Fitting a minibinder to disulfide bond formation protein D

How does a small protein grip a surface that is both oily and charged? This site on disulfide bond formation protein D, from Pseudomonadota, mixes aromatic and aliphatic side chains with acids and bases. Covering nonpolar groups is generally favorable, but stripping water from a charge costs energy unless a partner takes the water's place.

The target sequence: MNRRTFLTLGATTLGLLVGSNFSTALSPVGMASAETADIQDMVLGDADAPVTVIEYASFTCPHCATFHDNVMPKLKSEYIDTGKVKFVYREVYFDRPGLWAAMVARCGGDVRYFGISDMLFDKQREWIGDGEPGGIAQNLRKIGKSAGLTDADLDACFADGDKAQAMISHYEDVMKEYDITGTPSIVVNGTLHGNMSYEDLSEIIDAALTN

The starting design, a helical minibinder of 94 residues: SSEEAKRLFNELFMIFFIQVILSPAIDGDEVNELDKFLNDFANKVKDSGVLDDEGITAQDVKAIMKELAAKVKEKFPKLKDRVDDFNDFLNEVV

Structure prediction before any mutation:
């Protein structure tokens, strides 16, 4: 099974070392001259919902795709769309293709984010393919275009070093909040949980709603 | 410090990687060749021990990244514009 190979590739030293020193080294200069972009978490549902659910997920994580298939539709219909849950999605960059996928998902702004995110999880095996970077790059571009992005839109996004820097910095900041060590990780009103079934998550949310 | 230099190198390398590997100027076979070239370069940097030197500076890391950018521009001339964009970014942030 190649899932451990993906996690090994995603745990390459490049992914783990990307954020902290760069932000520190650039803060005096970047704050004065370059850092104007503000990367925010992507959110569904009522901002004033009584329960907040945060998902930490990587676009290359097979368990995250399974969560998307088995849990997200019910979570959305029973809790998010009904105003009971504010859902927050936080990107995890264990590997380079996961970051590339996030660049595509964010390329159309908030309006297209969850639509593209759905495609990335639904077709995860297809766009990763045999793991070759050339195939991955082509397939990610195809997904962006199927969501209404042009080649010019995608080119501008991929060339934007300031945005990539801000995304990496944001990822590092949010990873510190709960000591995340794997994906998917689910936070319900500030309490960290690992991956779980919809039934278990539903019980936790219902308990939080009655308190 | 060595820890700061490693973090800066990895961050700049990741950004460079995005800008060149996802360029529309190169096809899938060229992307695969570029990926191997970039990984080989990163491995040579790590194997050399240059990032383990506690006296290493941000300017030393910048010089390493400029060398990589120059090698990519030479070997993959279709990427000239993306390499030039990265060099502008690099000069601004380091």

Every structure and every shift in binding described here is a computational prediction, unconfirmed by measurement. Each candidate is made by mutating the best design so far.

What happens when the binder takes two mutations, Leu22 to Phe in helix 1 and Phe89 to Asp in helix 4?

Result: The candidate underperforms the starting design in silico. Like the leucine, Phe22 lies against the target's Trp100, Ala137 and Phe158, but its backbone hydrogen bond to target Arg141 is gone. Asp89 gives up the old ring's contact with target Gly161 and Asp162. The binder also shifts, and either mutation could be responsible.

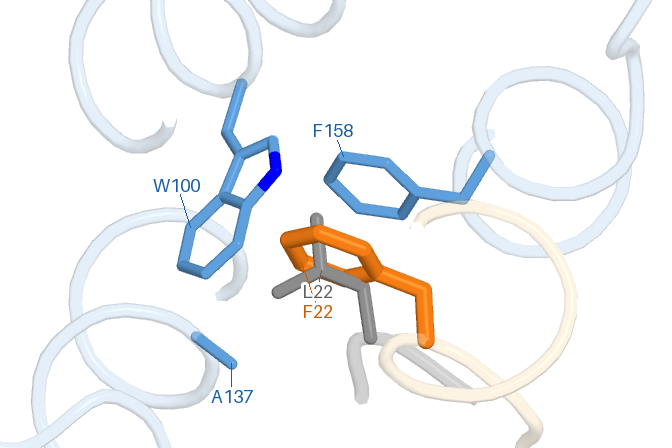
Leu22 to Phe, with the old side chain in gray, the new one in orange and the target's Trp100, Ala137 and Phe158 in blue. Throughout, dashed lines are the polar contacts of just the one model drawn; some don't hold up in repeat predictions, and the text doesn't count them.

How does Ile21 to Lys, in helix 1, fare?

Result: It is predicted to impair binding severely. Ile21 rests on the target's Trp100, whereas the lysine candidate cannot be placed reliably on the target. Plausibly, a charged side chain is a poor substitute for nonpolar cover on that ring.

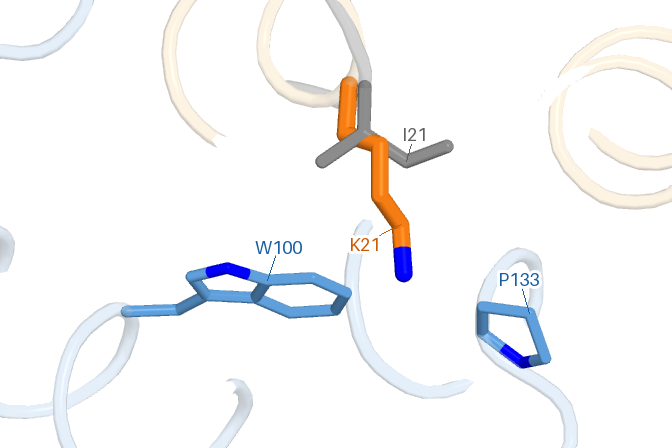
Ile21 to Lys, overlaid on the earlier design's pose, with target Trp100 and Pro133.

What does Ile18 to Tyr do, a turn earlier in the same helix?

Result: Predicted binding diminishes. Ile18 touches the target's Leu99 and Phe158. In a shifted pose, tyrosine keeps Phe158, reaches target Met103 and Ala164 and hydrogen bonds to the backbone of target Cys157, but it leaves Leu99. The large ring may fit only by displacing the binder, at a cost the new bond does not repay.

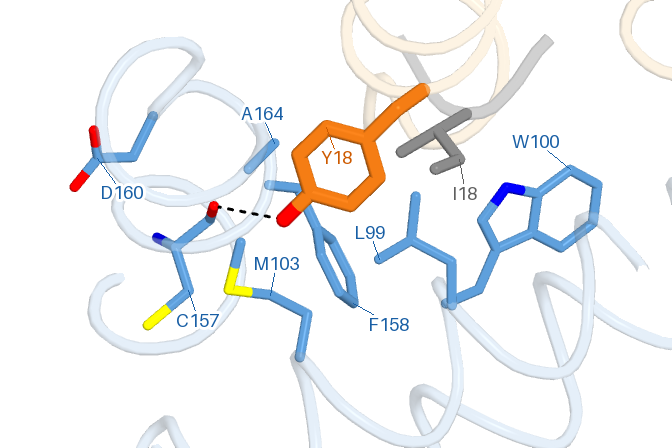
Ile18 to Tyr among target residues including Leu99, Met103, Cys157 and Phe158.

Does it matter if an acid in helix 1 is shortened, Glu11 to Asp?

Result: The mutation is predicted to destabilize the complex. Glu11 only grazes the target's Gln165, Ser169 and Ile168, and Asp11 brushes just the last of these. The pose moves, but such faint contacts explain little.

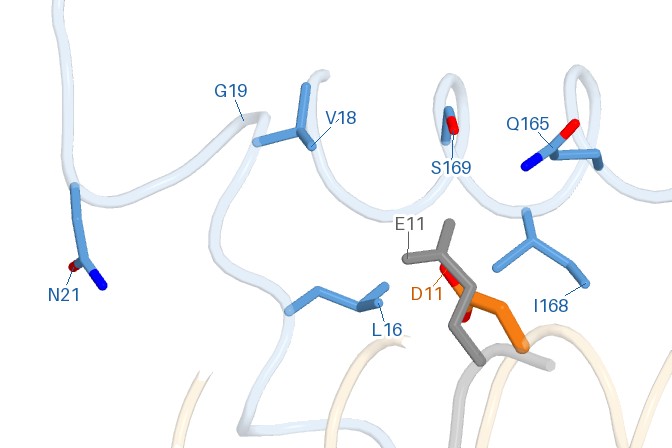
Glu11 to Asp, with target residues including Gln165, Ile168 and Ser169.

What about Asn32 to Ser, in helix 2?

Result: This candidate underperforms badly in silico. Asn32 hydrogen bonds to the backbone of Gly134 in the target, and with serine no dependable binding arrangement emerges. Serine is polar too, but may be too short to bridge the gap.

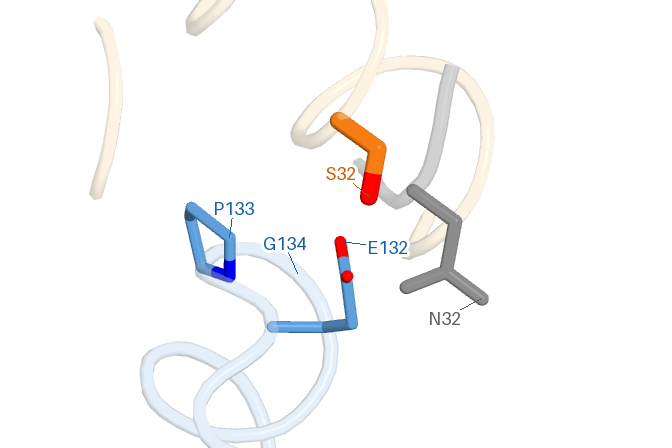
Asn32 to Ser, with target Glu132, Pro133 and Gly134.

Back in helix 1, how does Ile18 to Leu compare?

Result: It is predicted to boost binding greatly, and this becomes the best design so far. Leu18 keeps the target's Leu99 and Phe158 and adds its Trp100 and Met103. As the binder resettles, its Glu11 meets target Ile168, and its Ile15 meets target Ala164 and Ile168. Leucine has the same atoms as isoleucine but branches one carbon farther out, so shape is the likely reason it suits this hydrophobic patch better than isoleucine or the bulkier tyrosine.

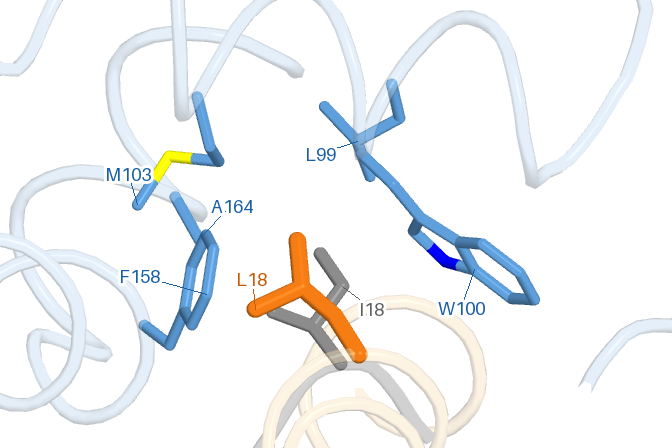
Ile18 to Leu, with target Leu99, Trp100, Met103, Phe158 and Ala164.

With Leu18 carried forward, what follows from Gln19 to Ile in helix 1 plus Glu92 to Tyr in helix 4?

Result: Together they are predicted to impair binding. Ile19 still touches the target's Ala159 but cannot make glutamine's hydrogen bond to that residue's backbone. Tyr92 removes a negative charge near target Asp162, yet finds no lasting partner. The binder's Asn32 also loses a hydrogen bond to target Glu132. The two mutations' effects cannot be separated.

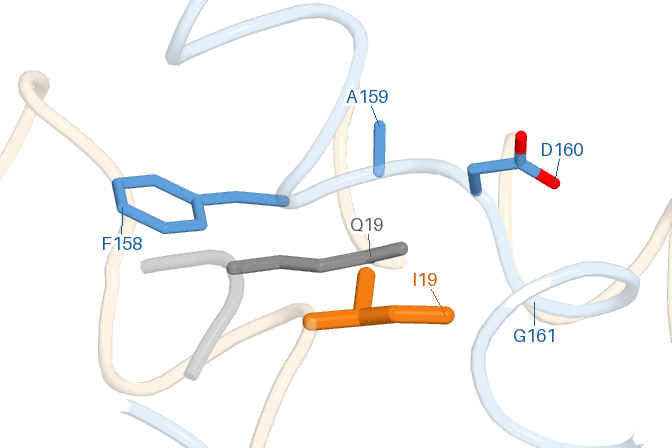
Gln19 to Ile, with target Phe158, Ala159, Asp160 and Gly161.

What is the effect of Arg82 to Tyr, in helix 4?

Result: In silico, it underperforms the best design so far. Arg82 forms a salt bridge with the target's Asp155 and leans on its Ala159, while tyrosine holds neither. The bond from binder Asn32 to target Glu132 again disappears. A long, positive side chain seems better matched to this acidic spot.

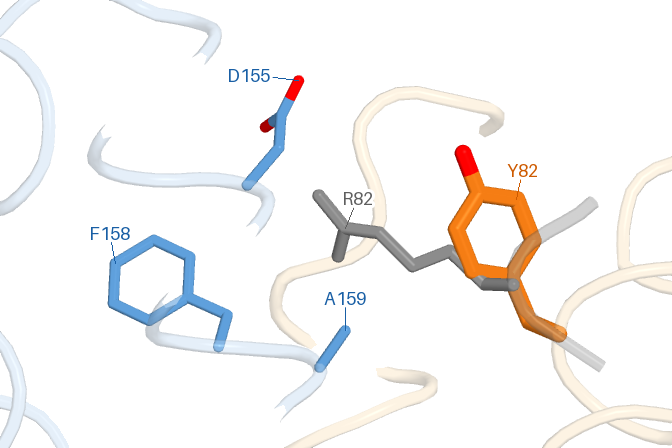
Arg82 to Tyr, with target Asp155, Phe158 and Ala159.

How do two helix 1 mutations, Ile15 to Asn and Ile21 to Met, do together?

Result: The pair is predicted to destabilize the complex sharply. Ile15 sits against the target's Ala164, Gln165 and Ile168, and Ile21 against its Trp100, but the mutant's placement is too uncertain to read contacts from. A polar amide in a largely nonpolar contact is one possible cause, though this candidate alone cannot show it.

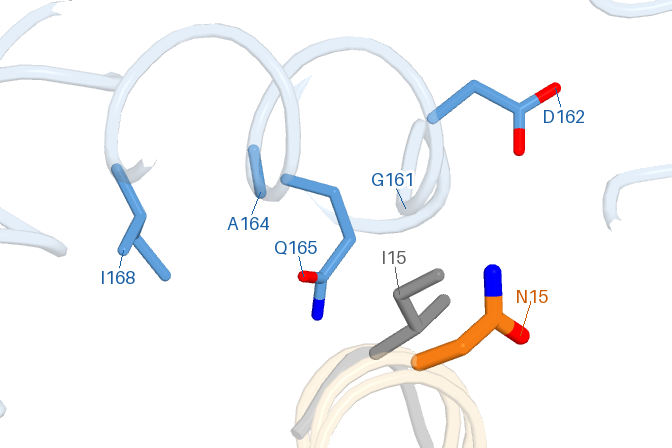
Ile15 to Asn, with target residues including Ala164, Gln165 and Ile168.

What if Ile21 to Met is paired instead with Val93 to Gln, in helix 4?

Result: Predicted binding is essentially unchanged, and neither mutation is kept. Met21 stays on the target's Trp100 and also reaches its Pro133, while binder Ile15 slips off target Ile168. Position 93 only skims the target with either side chain. Methionine thus appears tolerable where lysine is not, which points to Asn15 as the likelier problem in the previous candidate.

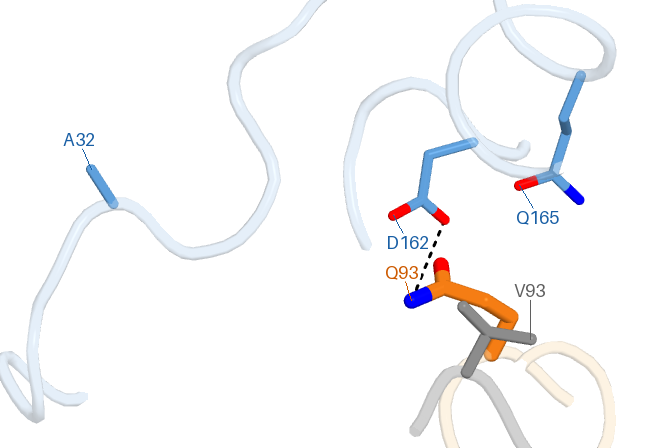
Val93 to Gln, with target Ala32, Asp162 and Gln165.

What does Phe89 to Ser do in helix 4?

Result: It is predicted to diminish binding substantially. The phenyl ring covers the target's Gly161, Asp162 and Gln165, whereas serine makes no persistent contact. The losses spread to helix 1, where Glu11 parts from target Gln165 and Ile168, and Ile15 from target Ala164. The ring probably braces the whole pose, which also fits the earlier candidate carrying Asp89.

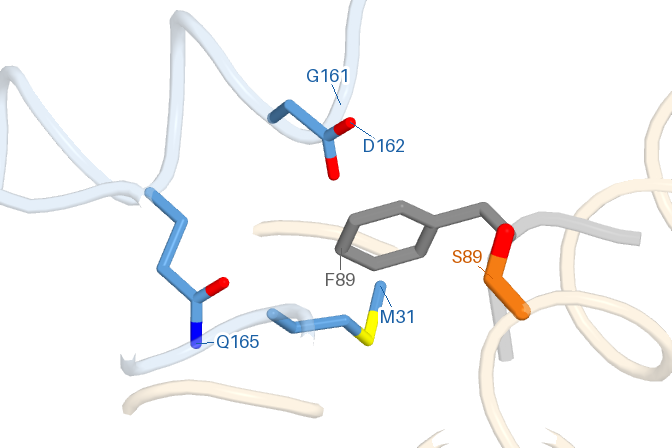
Phe89 to Ser, with target Met31, Gly161, Asp162 and Gln165.

How does the design respond to Phe17 to Asp in helix 1, along with Glu92 to Arg in helix 4?

Result: This candidate outperforms the best design so far in silico and takes its place. Asp17 retains phenylalanine's contacts with the target's Arg96 and Trp100, adding a salt bridge to the first and a hydrogen bond to the second. Arg92 turns a like-charge encounter with target Asp162 into a salt bridge. In the adjusted pose, the binder's Met14 touches target Arg96, its Asp35 pairs with that same arginine, and its Arg82 hydrogen bonds to the backbone of target Asp155. Better charge matching is the likely explanation, though neither mutation can be credited alone.

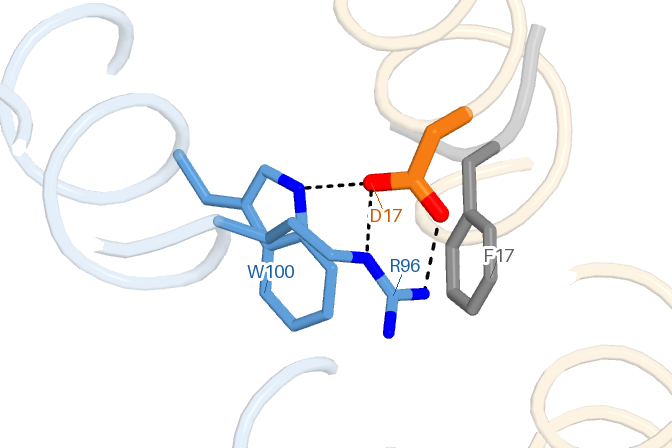
Phe17 to Asp, with target Arg96 and Trp100.

With Asp17, Leu18 and Arg92 in place, what comes of Leu22 to Glu in helix 1 and Asp35 to Leu in helix 2?

Result: The combination is predicted to impair binding heavily. Glu22 gains a salt bridge with the target's Arg141 but loses touch with its Trp100. Leu35 lies against target Arg96 and Pro133 but cannot pair with the arginine's charge. Three other links go too: binder Arg7 to target Glu172, binder Glu11 to target Gln165, and binder Met14 to target Arg96. A charge in oily surroundings, a lost ion pair, or both may be to blame.

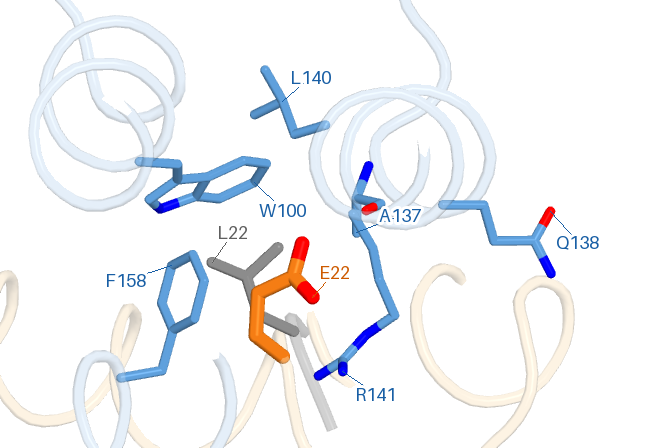
Leu22 to Glu, with target residues including Trp100, Ala137, Arg141 and Phe158.

What about Thr57 to Ser in a loop, with Ala58 to Leu in helix 3?

Result: The candidate performs about the same in silico and is not carried forward. The pose shifts, but neither position engages the target consistently before or after.

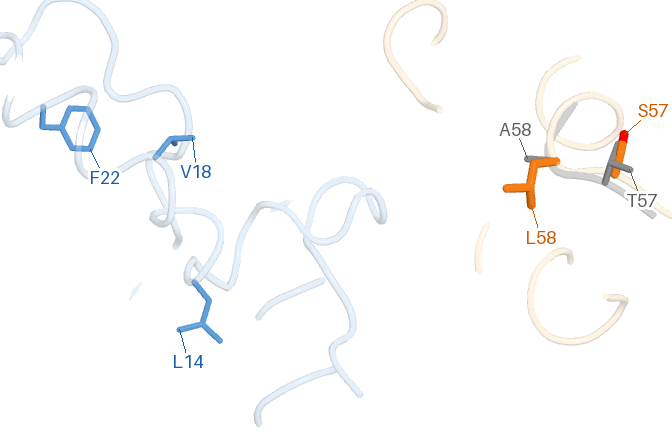
Ala58 to Leu and Thr57 to Ser, with target Leu14, Val18 and Phe22.

Does it matter if an acid in helix 1 is lengthened, Asp17 to Glu?

Result: Predicted binding holds level, so Asp17 stays. Glutamate keeps the salt bridge to the target's Arg96 and still touches its Trp100, though without the hydrogen bond. Binder Met14 gains target Ile168, while binder Arg82 loses its bond to the backbone of target Asp155. Charge seems to count for more here than exact length.

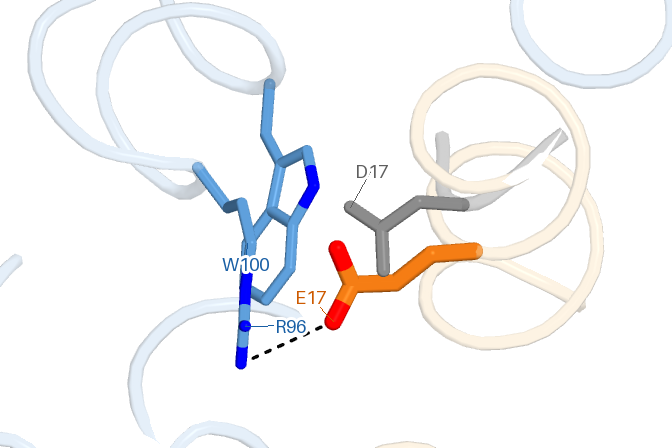
Asp17 to Glu, with target Arg96 and Trp100.

How does Ala5 to Ile, early in helix 1, fare?

Result: The modelled complex is about as stable as before, and the mutation is not adopted. Neither side chain has a regular partner on the target. The binder's Arg7, Glu11 and Met14 lose the same links as in the Glu22 and Leu35 candidate, suggesting that those losses alone do not explain that candidate's steep decline.

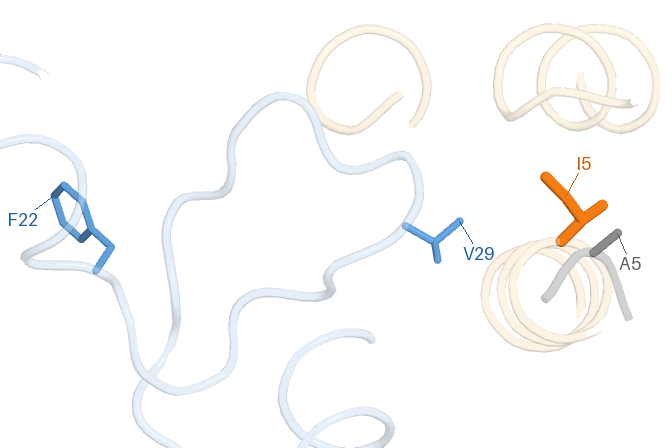
Ala5 to Ile, with target Phe22 and Val29.

The best design overall carries Phe17 to Asp, Ile18 to Leu and Glu92 to Arg. It far outperforms the starting design in silico, and its interface is predicted with confidence.

Its sequence: SSEEAKRLFNELFMIFDLQVILSPAIDGDEVNELDKFLNDFANKVKDSGVLDDEGITAQDVKAIMKELAAKVKEKFPKLKDRVDDFNDFLNRVV

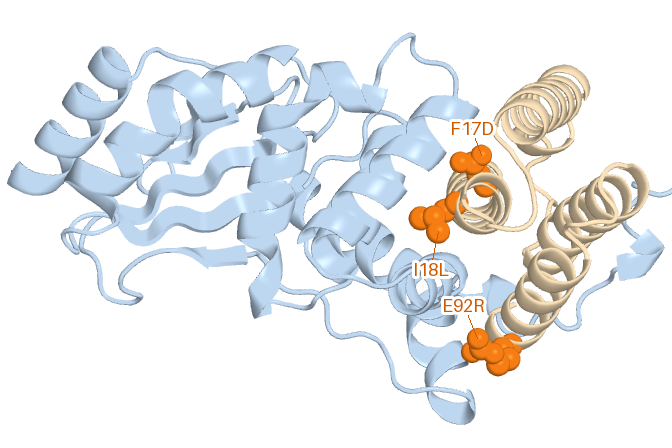
The whole final complex, with the target in pale blue, the binder in pale orange and the side chains that differ from the start as orange spheres.

For this target, the predictions favor a well-fitted hydrophobic core on binder helix 1. That means leucine at 18 against the target's Leu99, Trp100, Met103 and Phe158, supported by isoleucine at 15, isoleucine or methionine at 21, and leucine at 22, although the evidence at 15 and 22 comes from paired mutations. On helix 4, they favor keeping the aromatic ring of Phe89.

Around that core, they favor polar side chains with the charge and reach to meet a partner: acids at binder positions 17 and 35 for target Arg96, and arginines at 82 and 92 for target Asp155 and Asp162. Amides at binder positions 19 and 32 bond to the target's backbone, and glutamate is preferred to aspartate at 11. The predictions argue against putting charges or oversized rings in the core, shortening the side chains at 11, 32 and 89, or giving up close nonpolar packing for one new polar bond.